# Recognition of a bacterial NIPSNAP domain by a nanobody

The target was a bacterial NIPSNAP domain-containing protein, possibly one domain of a longer chain. Its site combined largely hydrophobic helical surfaces with neighboring β-strands.

Target sequence: MILVRNIFQLEFGKAREAKELWKEGKMLIVSSNKQPYRVLFDLTGDSYTMVLEMTFDSLAHFETSAQENMASLEWKSWYQKFIPLCKSGRREIFTIQEESK

Starting nanobody (VHH): QVQLVESGGGLVQAGDSLRLSCAASGRISSTYVMAWFRQAPGKEREFVAAIPWSDDTTYYADSVRGRFTISKDNAKNTVNLRMNSLKSEDTAIYYCAAIRLLGLFWFPGEDNVDYWGQGTQVTVSS

In silico complex, binder last:
Amino acid sequence: MILVRNIFQLEFGKAREAKELWKEGKMLIVSSNKQPYRVLFDLTGDSYTMVLEMTFDSLAHFETSAQENMASLEWKSWYQKFIPLCKSGRREIFTIQEESK
Amino acid sequence: QVQLVESGGGLVQAGDSLRLSCAASGRISSTYVMAWFRQAPGKEREFVAAIPWSDDTTYYADSVRGRFTISKDNAKNTVNLRMNSLKSEDTAIYYCAAIRLLGLFWFPGEDNVDYWGQGTQVTVSS
């Protein structure tokens, strides 16, 4: 199991629009993956930070899921709207060693 | 490894058009997003436009949307930026860049760039 953390630094003042756009697009991104996900926003630290955490069975599962989504015209259209809200971003990937239940 | 070489910069007047070209030496993997960034004097480098190597979907910063057009030629290993209706605010060093696409999202920040070109100066006089 791996955790993929996508960290978006949004343009100043774009947090509300990013939240609304996420609601429209989340099924395009998470519907093919049964694993849990989280959407986080900064409480402290850098303002206008949006974090999407997704869990995958393996790196291969992550790559296959991404290829399937990127083939979608609906996802391409959504991401064209999302990118202008972003100033920058980065990705962190971890192996999940232990989870509490 | 990929080396990127920009050309086509120069001095132009406001309202003019200019075409930048980026030639890649070596094979560009289908897992790259090709992009243009720019850096004005005293400012941080900023995203301008992008096109994935594997498809024709284009992305633009709001400041250039409708004026700039990114394109590519996979057979010639080139990426181009046509810049129309240039403004003095477009004065910058323009960099060709290769962003690694791992997973679903690529990011328009310079920290995600694997390969940079040397840059080409564009100066727009009013």
């Amino acid at each position: 199991m791996i955790l993929v953390r996508n960290i978006f630094q949004l343009e100043f003042g774009k947090a509300r629009e990013a939240k609304e756009l996420w609601k429209e697009g989340k099924m395009l991104i998470v519907s093919s993956n049964k694993q849990p996900y989280r959407v986080l926003f900064d409480l402290t630290g850098d303002s206008y930070t949006m974090v999407l955490e997704m869990t995958f069975d393996s790196l291969a599962h992550f790559e296959t899921s991404a290829q399937e989504n990127m083939a979608s015209l609906e996802w391409k259209s959504w991401y064209q709207k999302f990118i202008p809200l972003c100033k920058s971003g980065r990705r962190e990937i971890f192996t999940i060693q232990e989870e509490s239940k | 490894q990929v080396q990127l070489v920009e050309s086509g910069g120069g001095l132009v007047q406001a309202g003019d058009s200019l075409r930048l070209s980026c030639a890649a030496s070596g094979r560009i993997s289908s897992t790259y997003v090709m992009a243009w960034f720019r850096q004005a004097p005293g400012k941080e480098r900023e995203f301008v436009a992008a096109i994935p190597w594997s498809d024709d979907t284009t992305y633009y910063a709001d400041s250039v949307r409708g004026r700039f057009t990114i394109s590519k030629d996979n057979a010639k290993n080139t990426v181009n930026l046509r810049m129309n209706s240039l403004k003095s605010e477009d004065t910058a060093i323009y960099y060709c860049a290769a962003i690694r696409l791992l997973g679903l999202f690529w990011f328009p920040g310079e920290d995600n760039v694997d390969y940079w070109g040397q840059g080409t100066q564009v100066t727009v006089s009013s």

However plausible, the structures and binding effects described here were all computed, and none was measured. Numbering runs sequentially along each chain and follows no antibody scheme.

Initially, the binder's CDR3 reached across the strands and helices, while its CDR2 met target K76, Y79, Q80 and I83. Each variant was built on the baseline, the best design up to that point, and compared with it.

## Variant 1

The F105->L + W106->F + N112->D mutant was predicted to bind far less avidly than the baseline. In CDR3, F105 had lain against target N6, F8, I29, L52 and Y79, W106 against Y79 and I83, and N112 had hydrogen-bonded to the G89 backbone. No reliable pose emerged, so the cost of two smaller side chains could not be separated from that of the added charge.

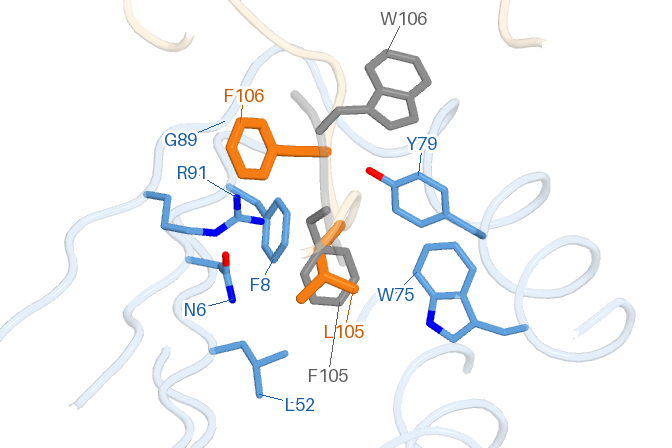
F105->L and W106->F near target F8, L52 and Y79, with old side chains gray, new ones orange and target residues blue. The close-ups each come from a single predicted structure, whose polar contacts are dashed; the description keeps to bonds found in a majority of the models.

## Variant 2

L102->S + F105->L + W106->F likely disfavored complex formation. The same two aromatic positions shrank, and a small polar serine replaced the leucine that had touched target F62. Lost hydrophobic surface was a possible cause, although the variant could not be placed with confidence.

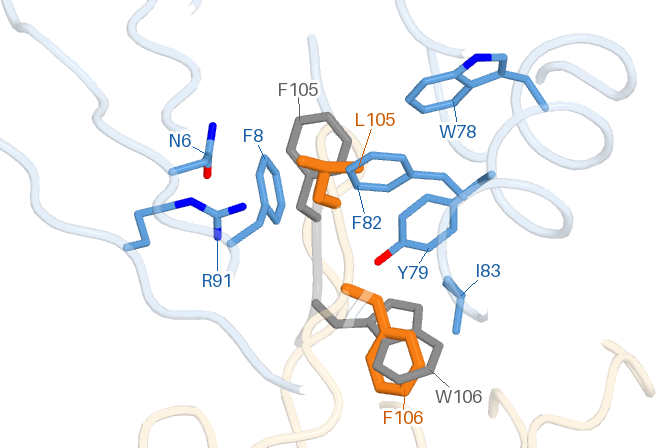
F105->L and W106->F near target F8, Y79 and I83.

## Variant 3

For binding, R100->D + F105->Y + P108->F was predicted to be highly detrimental. Binder R100 had made no lasting contact, F105 had occupied mostly nonpolar surroundings, and P108 had rested on target I83, C86 and S88. Burying a hydroxyl or losing proline's rigidity could have been costly, but no dependable pose was available to check this.

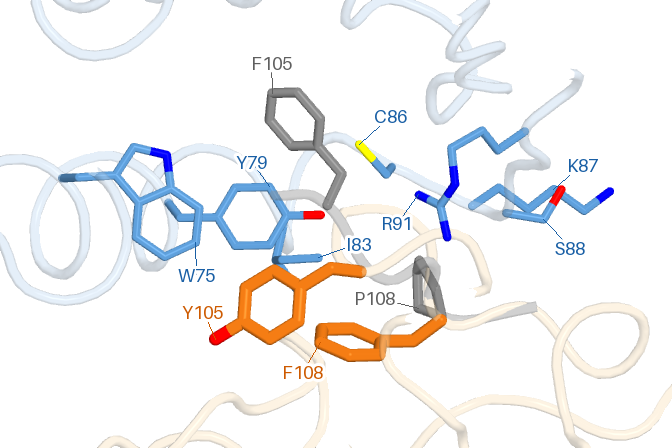
F105->Y and P108->F laid onto the earlier pose, near target Y79, I83 and C86.

## Variant 4

The set L101->P + L102->S + L104->F outperformed the baseline in predicted binding and was carried forward. Binder L104 had touched target I29, N69 and W75. The phenylalanine kept I29 and N69 and exchanged W75 for M54, F56, F62, S65 and A66, while framework R65 of the binder gained target P84.

P101 gave up leucine's contact with target M70, and S102 only grazed R91. A ring filling a broad hydrophobic recess may have outweighed those losses, though no substitution was tested alone.

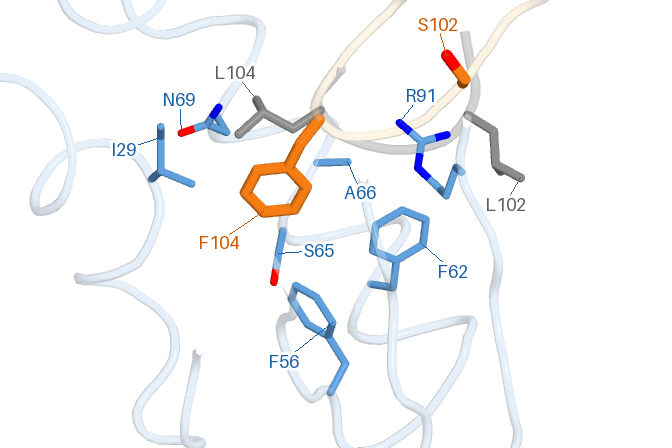
L104->F and L102->S near target I29, F56, F62 and R91.

## Variant 5

Following T31->K + F105->L + W106->F, the binder was expected to bind much more weakly. L105 kept target F8 and Y79 and added W75, but lost N6, I29, L52 and W78. F106 lost target I83, and K31 in CDR1 merely brushed Q67. In this pose the smaller side chains apparently left the site underfilled, although the lysine may have contributed.

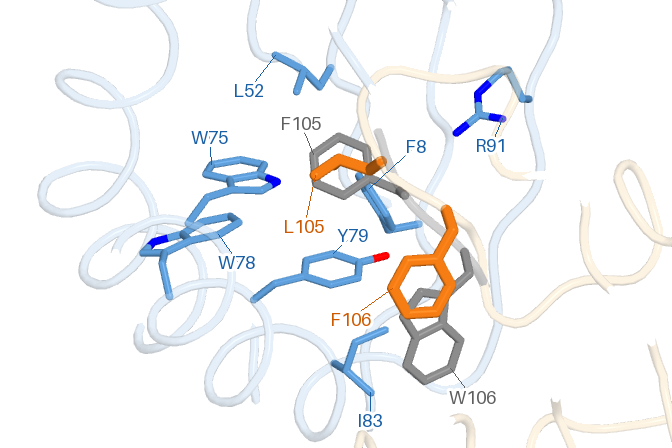
F105->L and W106->F near target F8, L52, W75 and Y79.

## Variant 6

The T58->S + G103->D + F104->N mutant was modelled as binding far less avidly, and its pose was uncertain. Binder T58 had made a backbone hydrogen bond to target Q80, and G103 had skimmed F62, A66 and M70. Asparagine at 104 and aspartate at 103 probably suited this nonpolar region poorly, since polar groups pay to shed their water.

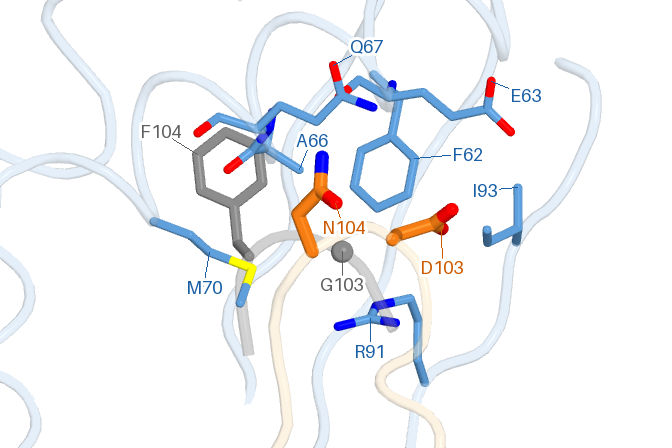
F104->N and G103->D laid onto the earlier pose, near target F62, E63, A66 and M70.

## Variant 7

T57->R + Y59->F + P108->L likely disfavored complex formation strongly. Binder T57 had lain against target K76 and Q80, Y59 against Y79, Q80 and I83, and P108 against I83 and S88. Arginine beside the target's lysine could have been repulsive, but without a trustworthy pose this remained conjecture.

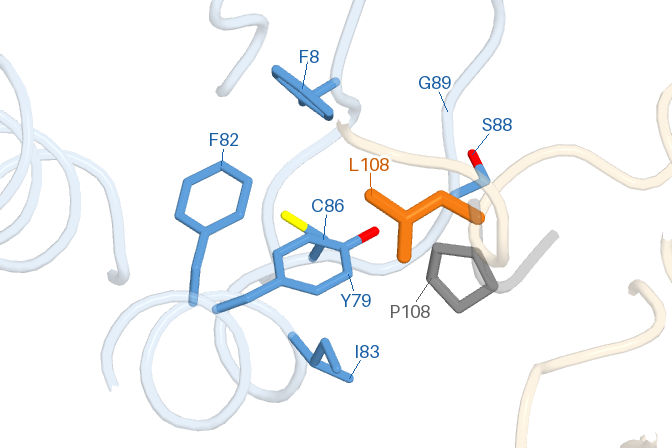
P108->L near target F8, I83 and S88.

## Variant 8

For binding, G103->L + F105->L + W106->F was predicted to be beneficial, and the variant became the baseline. The pose shifted. F106 moved onto target N6, F8, L52, M54 and F62, taking over much of the surface that F105 had covered. L105 now met target A66, N69 and W75, and both positions kept their backbone hydrogen bonds. Binder F104 left target I29, M54 and F56, while V33 gained M70 and P101 gained A66 and Q67.

The same pair at 105 and 106 had appeared in three variants that fared worse, each with different companions. L103 hardly touched target R91, so any help it gave probably came from reshaping the loop, as replacing a flexible glycine can do.

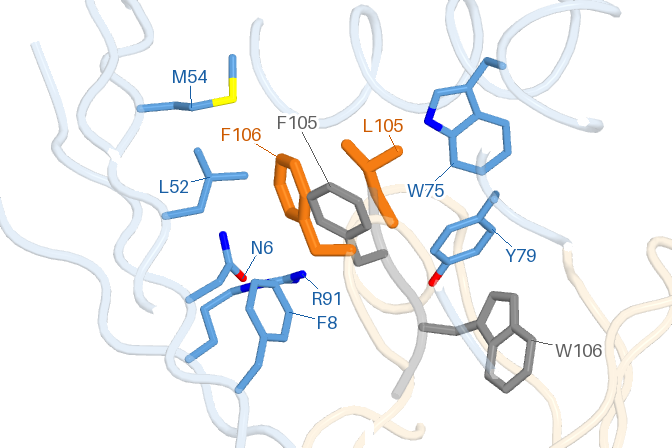
F105->L and W106->F near target F8, L52, M54 and W75.

## Variant 9

The set T31->S + T57->Q + P101->W fell far below the baseline in predicted binding. Binder T31 had been peripheral and T57 had met target K76 and Q80, while P101 now nestled against E63, A66, Q67 and M70. Tryptophan may have been too bulky there, or the loop may have needed proline's constraint, but no credible pose was found.

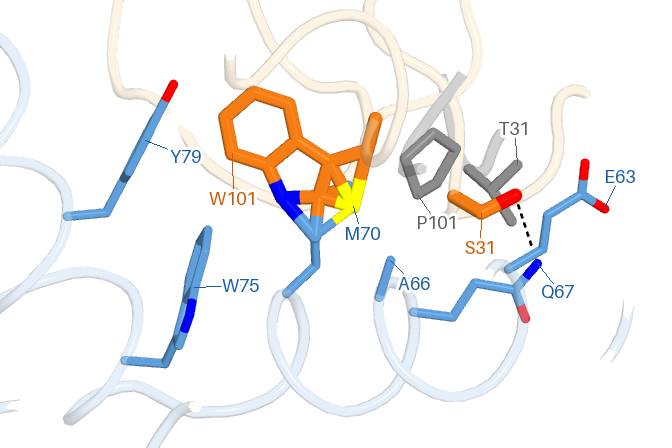
P101->W and T31->S near target E63, A66, Q67 and M70.

## Variant 10

Following S102->Y + F106->I + F107->W, predicted binding was much weaker and the pose unresolved. Binder S102 had hydrogen-bonded to target E63 and R91, F106 had filled the hydrophobic center, and F107 had covered F8, I83, C86 and S88. All three replacements were fairly hydrophobic, which suggested that shape mattered as well as nonpolar character.

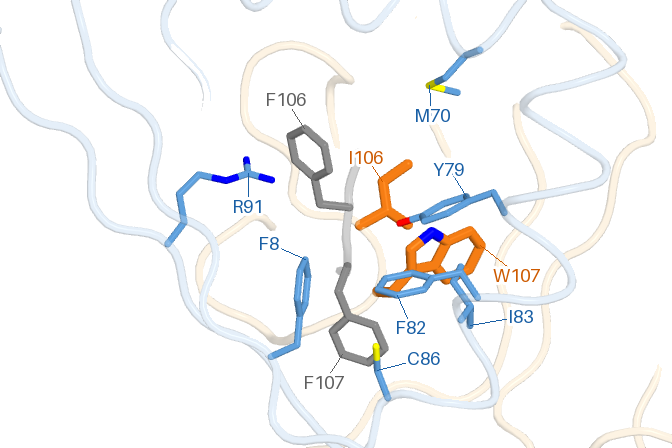
F106->I and F107->W laid onto the earlier pose, near target F8, Y79 and I83.

## Variant 11

The W53->V + E110->H mutant was predicted to bind more avidly and was adopted as the baseline. Neither CDR2 position 53 nor CDR3 position 110 touched the target consistently, before or after. The contacts therefore did not explain the gain, which may have been indirect.

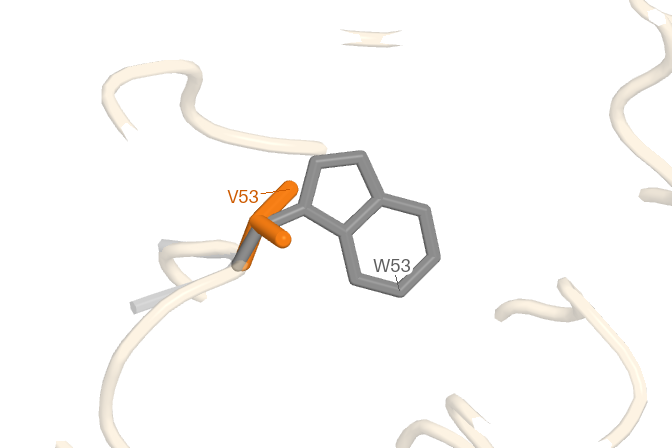
W53->V, with no target residue close enough to be drawn.

## Variant 12

T31->K + N112->D likely disfavored complex formation by a wide margin. Both binder positions had barely reached the target, and both now formed salt bridges, K31 with target E63 and D112 with R91. However, binder R100 lost its contact with E63, S102 its backbone hydrogen bond to E63, and F104 its contact with W75. The new ion pairs apparently did not repay the disturbance to CDR3.

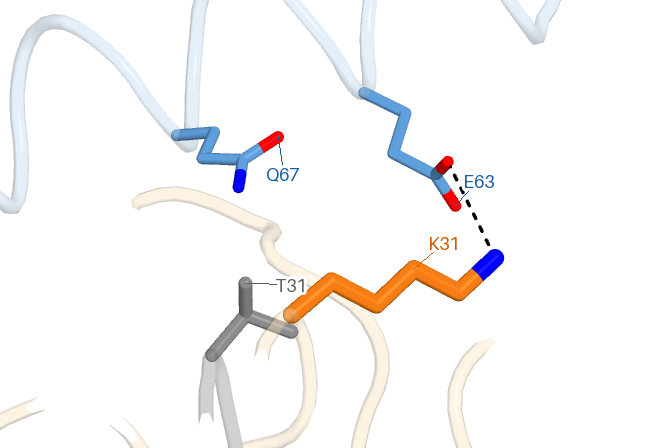
T31->K near target E63 and Q67.

## Variant 13

For binding, D111->N + N112->D was predicted to be roughly neutral, and the baseline stood. Binder position 111 stayed out of contact, while D112 again paired with target R91. L103 gained a backbone hydrogen bond to R91, but F106 lost target F62. The comparison cast suspicion on K31 in variant 12, although N111 might instead have compensated for D112 here.

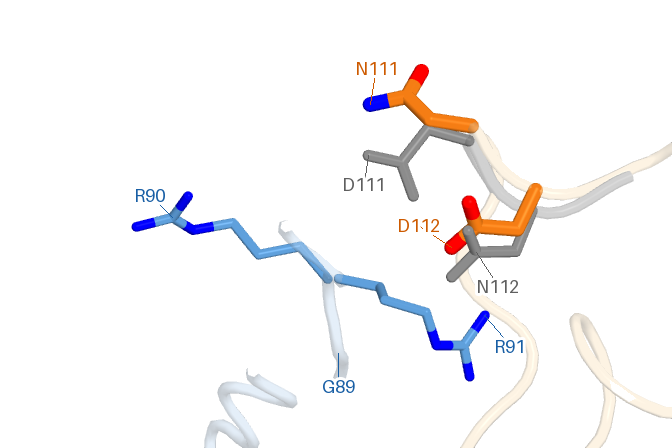
N112->D and D111->N near target G89, R90 and R91.

## Variant 14

The pair L103->Y + F106->N ranked far beneath the baseline in predicted binding. Y103, like the leucine, scarcely touched target R91. N106 kept target N6 but abandoned F8, I29, L52, M54 and F62, turning toward R91 and hydrogen-bonding to the R90 backbone. That polar bond was probably poor compensation for removing a buried ring.

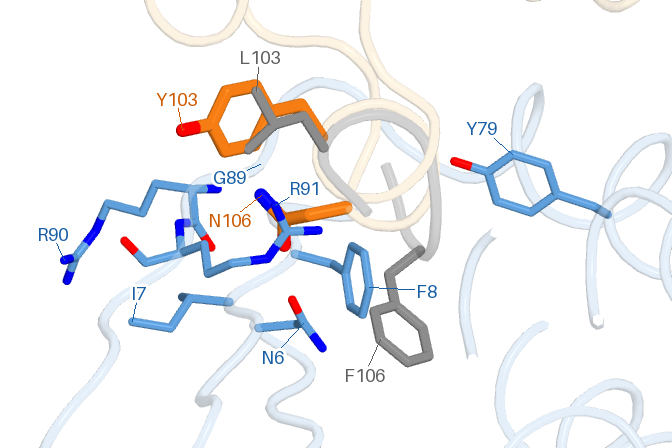
F106->N and L103->Y near target N6, F8, R90 and R91.

## Variant 15

Following F107->L + G109->Y, the binder was expected to bind far more weakly. L107 retained target F8, G89 and the backbone bond to Y79, but no longer reached I83, C86 or S88. Y109 only firmed up a contact with target G89, and binder F106 lost F62. Leucine seemed too small for this patch, though losing glycine's flexibility could also have mattered.

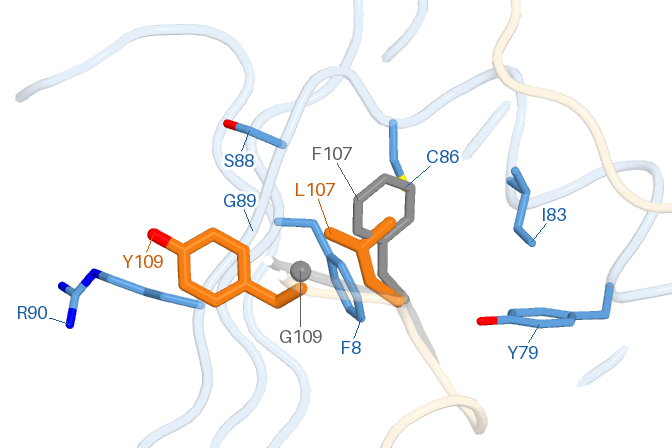
F107->L and G109->Y near target F8, I83, C86 and G89.

## Variant 16

The T31->K + N112->D + V113->A mutant was predicted to bind much less avidly. K31 and D112 only grazed target Q67 and R91, without salt bridges, and binder position 113 remained away from the target. The CDR3 contacts with target E63 and W75 lost in variant 12 were lost again. All three variants carrying K31 had thus fared badly, although none isolated it.

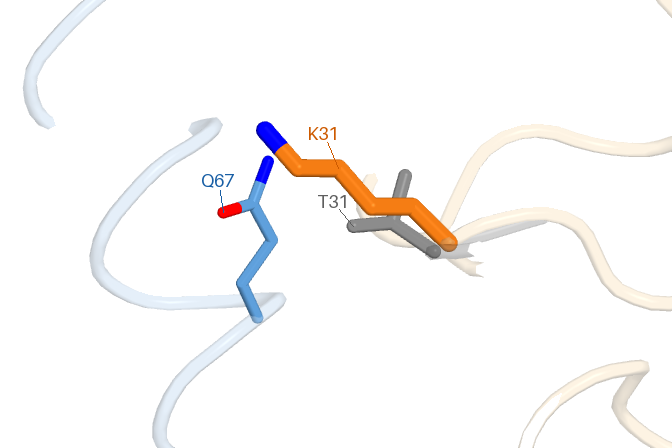
T31->K near target Q67.

## Variant 17

V33->Q + D55->S + P108->F likely disfavored complex formation greatly. The substitutions put a polar side chain where binder V33 had met target M70, removed the charge pairing D55 with target K76, and enlarged a proline lying near Y79 and I83. Any of these could have contributed, and the pose was too uncertain to distinguish them.

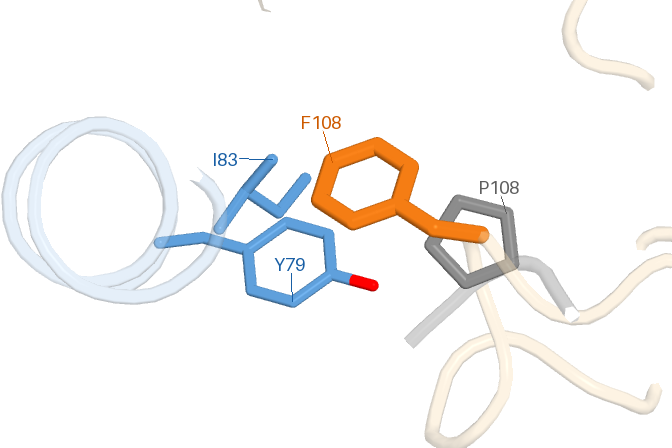
P108->F laid onto the earlier pose, near target Y79 and I83.

## Variant 18

For binding, D55->I + Y59->F + F107->W was predicted to be severely detrimental. Isoleucine could not form a salt bridge with target K76, phenylalanine lacked the hydroxyl of binder Y59, and tryptophan may have crowded the patch around target F8 and C86. No reliable pose supported one explanation over another.

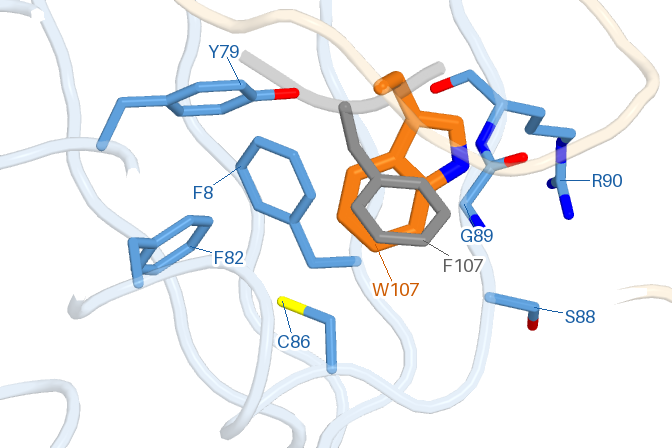
F107->W near target F8, Y79, C86 and S88.

## Variant 19

The set V33->T + Y59->R + G109->L trailed the baseline badly in predicted binding and gave no convincing pose. Binder V33 had touched target M70, Y59 had covered Y79, Q80 and I83, and G109 had brushed G89. Added polarity at the first two positions, or restricted backbone freedom at the third, may have been responsible.

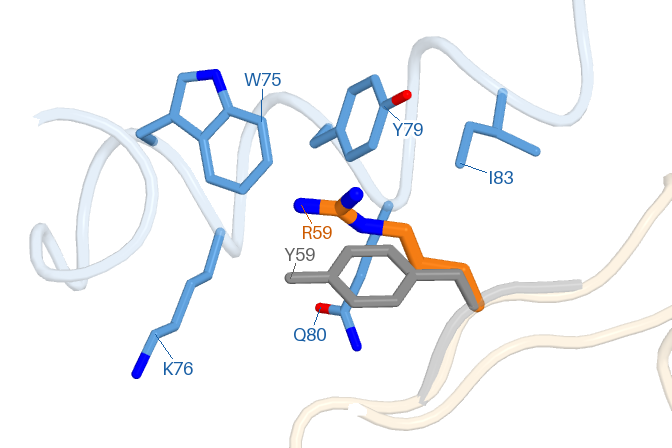
Y59->R laid onto the earlier pose, near target Y79, Q80 and I83.

## The best design

The best design was variant 11, which also carried the substitutions of variants 4 and 8. It far surpassed the starting nanobody in predicted binding, and its interface was modelled with confidence.

Final sequence: QVQLVESGGGLVQAGDSLRLSCAASGRISSTYVMAWFRQAPGKEREFVAAIPVSDDTTYYADSVRGRFTISKDNAKNTVNLRMNSLKSEDTAIYYCAAIRPSLFLFFPGHDNVDYWGQGTQVTVSS

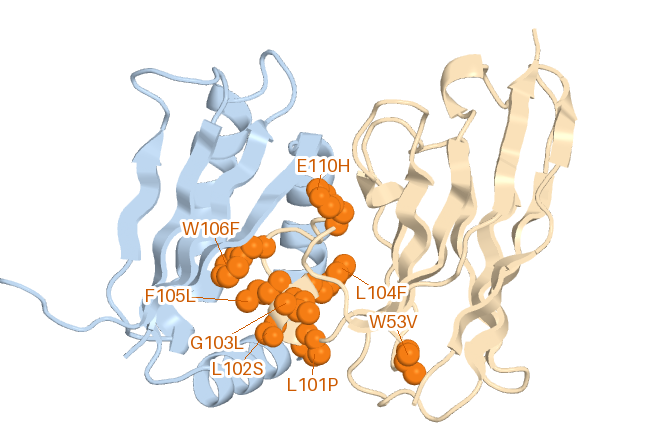
The whole final complex, with the target pale blue, the binder pale orange and side chains that differ from the start as orange spheres.

## What the target wanted from a binder

The predictions favored a hydrophobic CDR3 tip with closely fitted side chains. Phenylalanine at binder position 106 filled the center formed by target F8, I29, L52, M54 and F62. F107 covered target F8, I83 and C86, F104 lay on M70, W75, Y79 and I83, and L105 met A66, N69 and W75. Backbone hydrogen bonds to target Y79 and R91 accompanied this packing.

Around the tip, the favored design had a compact proline at 101 and a small hydrogen-bonding serine at 102, both beside target E63, and a nonpolar V33 against M70. Its CDR2 kept an acidic D55 for target K76, T57 and T58 beside Q80, and an aromatic Y59 over Y79 and I83. L103, V53 and H110 came with predicted gains despite little or no contact.

The predictions argued against polar residues at binder positions 104 and 106, resizing F107, bulky replacements at 101, 102, 108 or 109, removing the charge at 55, and lysine at 31. New peripheral salt bridges brought no predicted advantage. Because substitutions always came in groups, these preferences were inferences, and they depended on how the loop sat as a whole.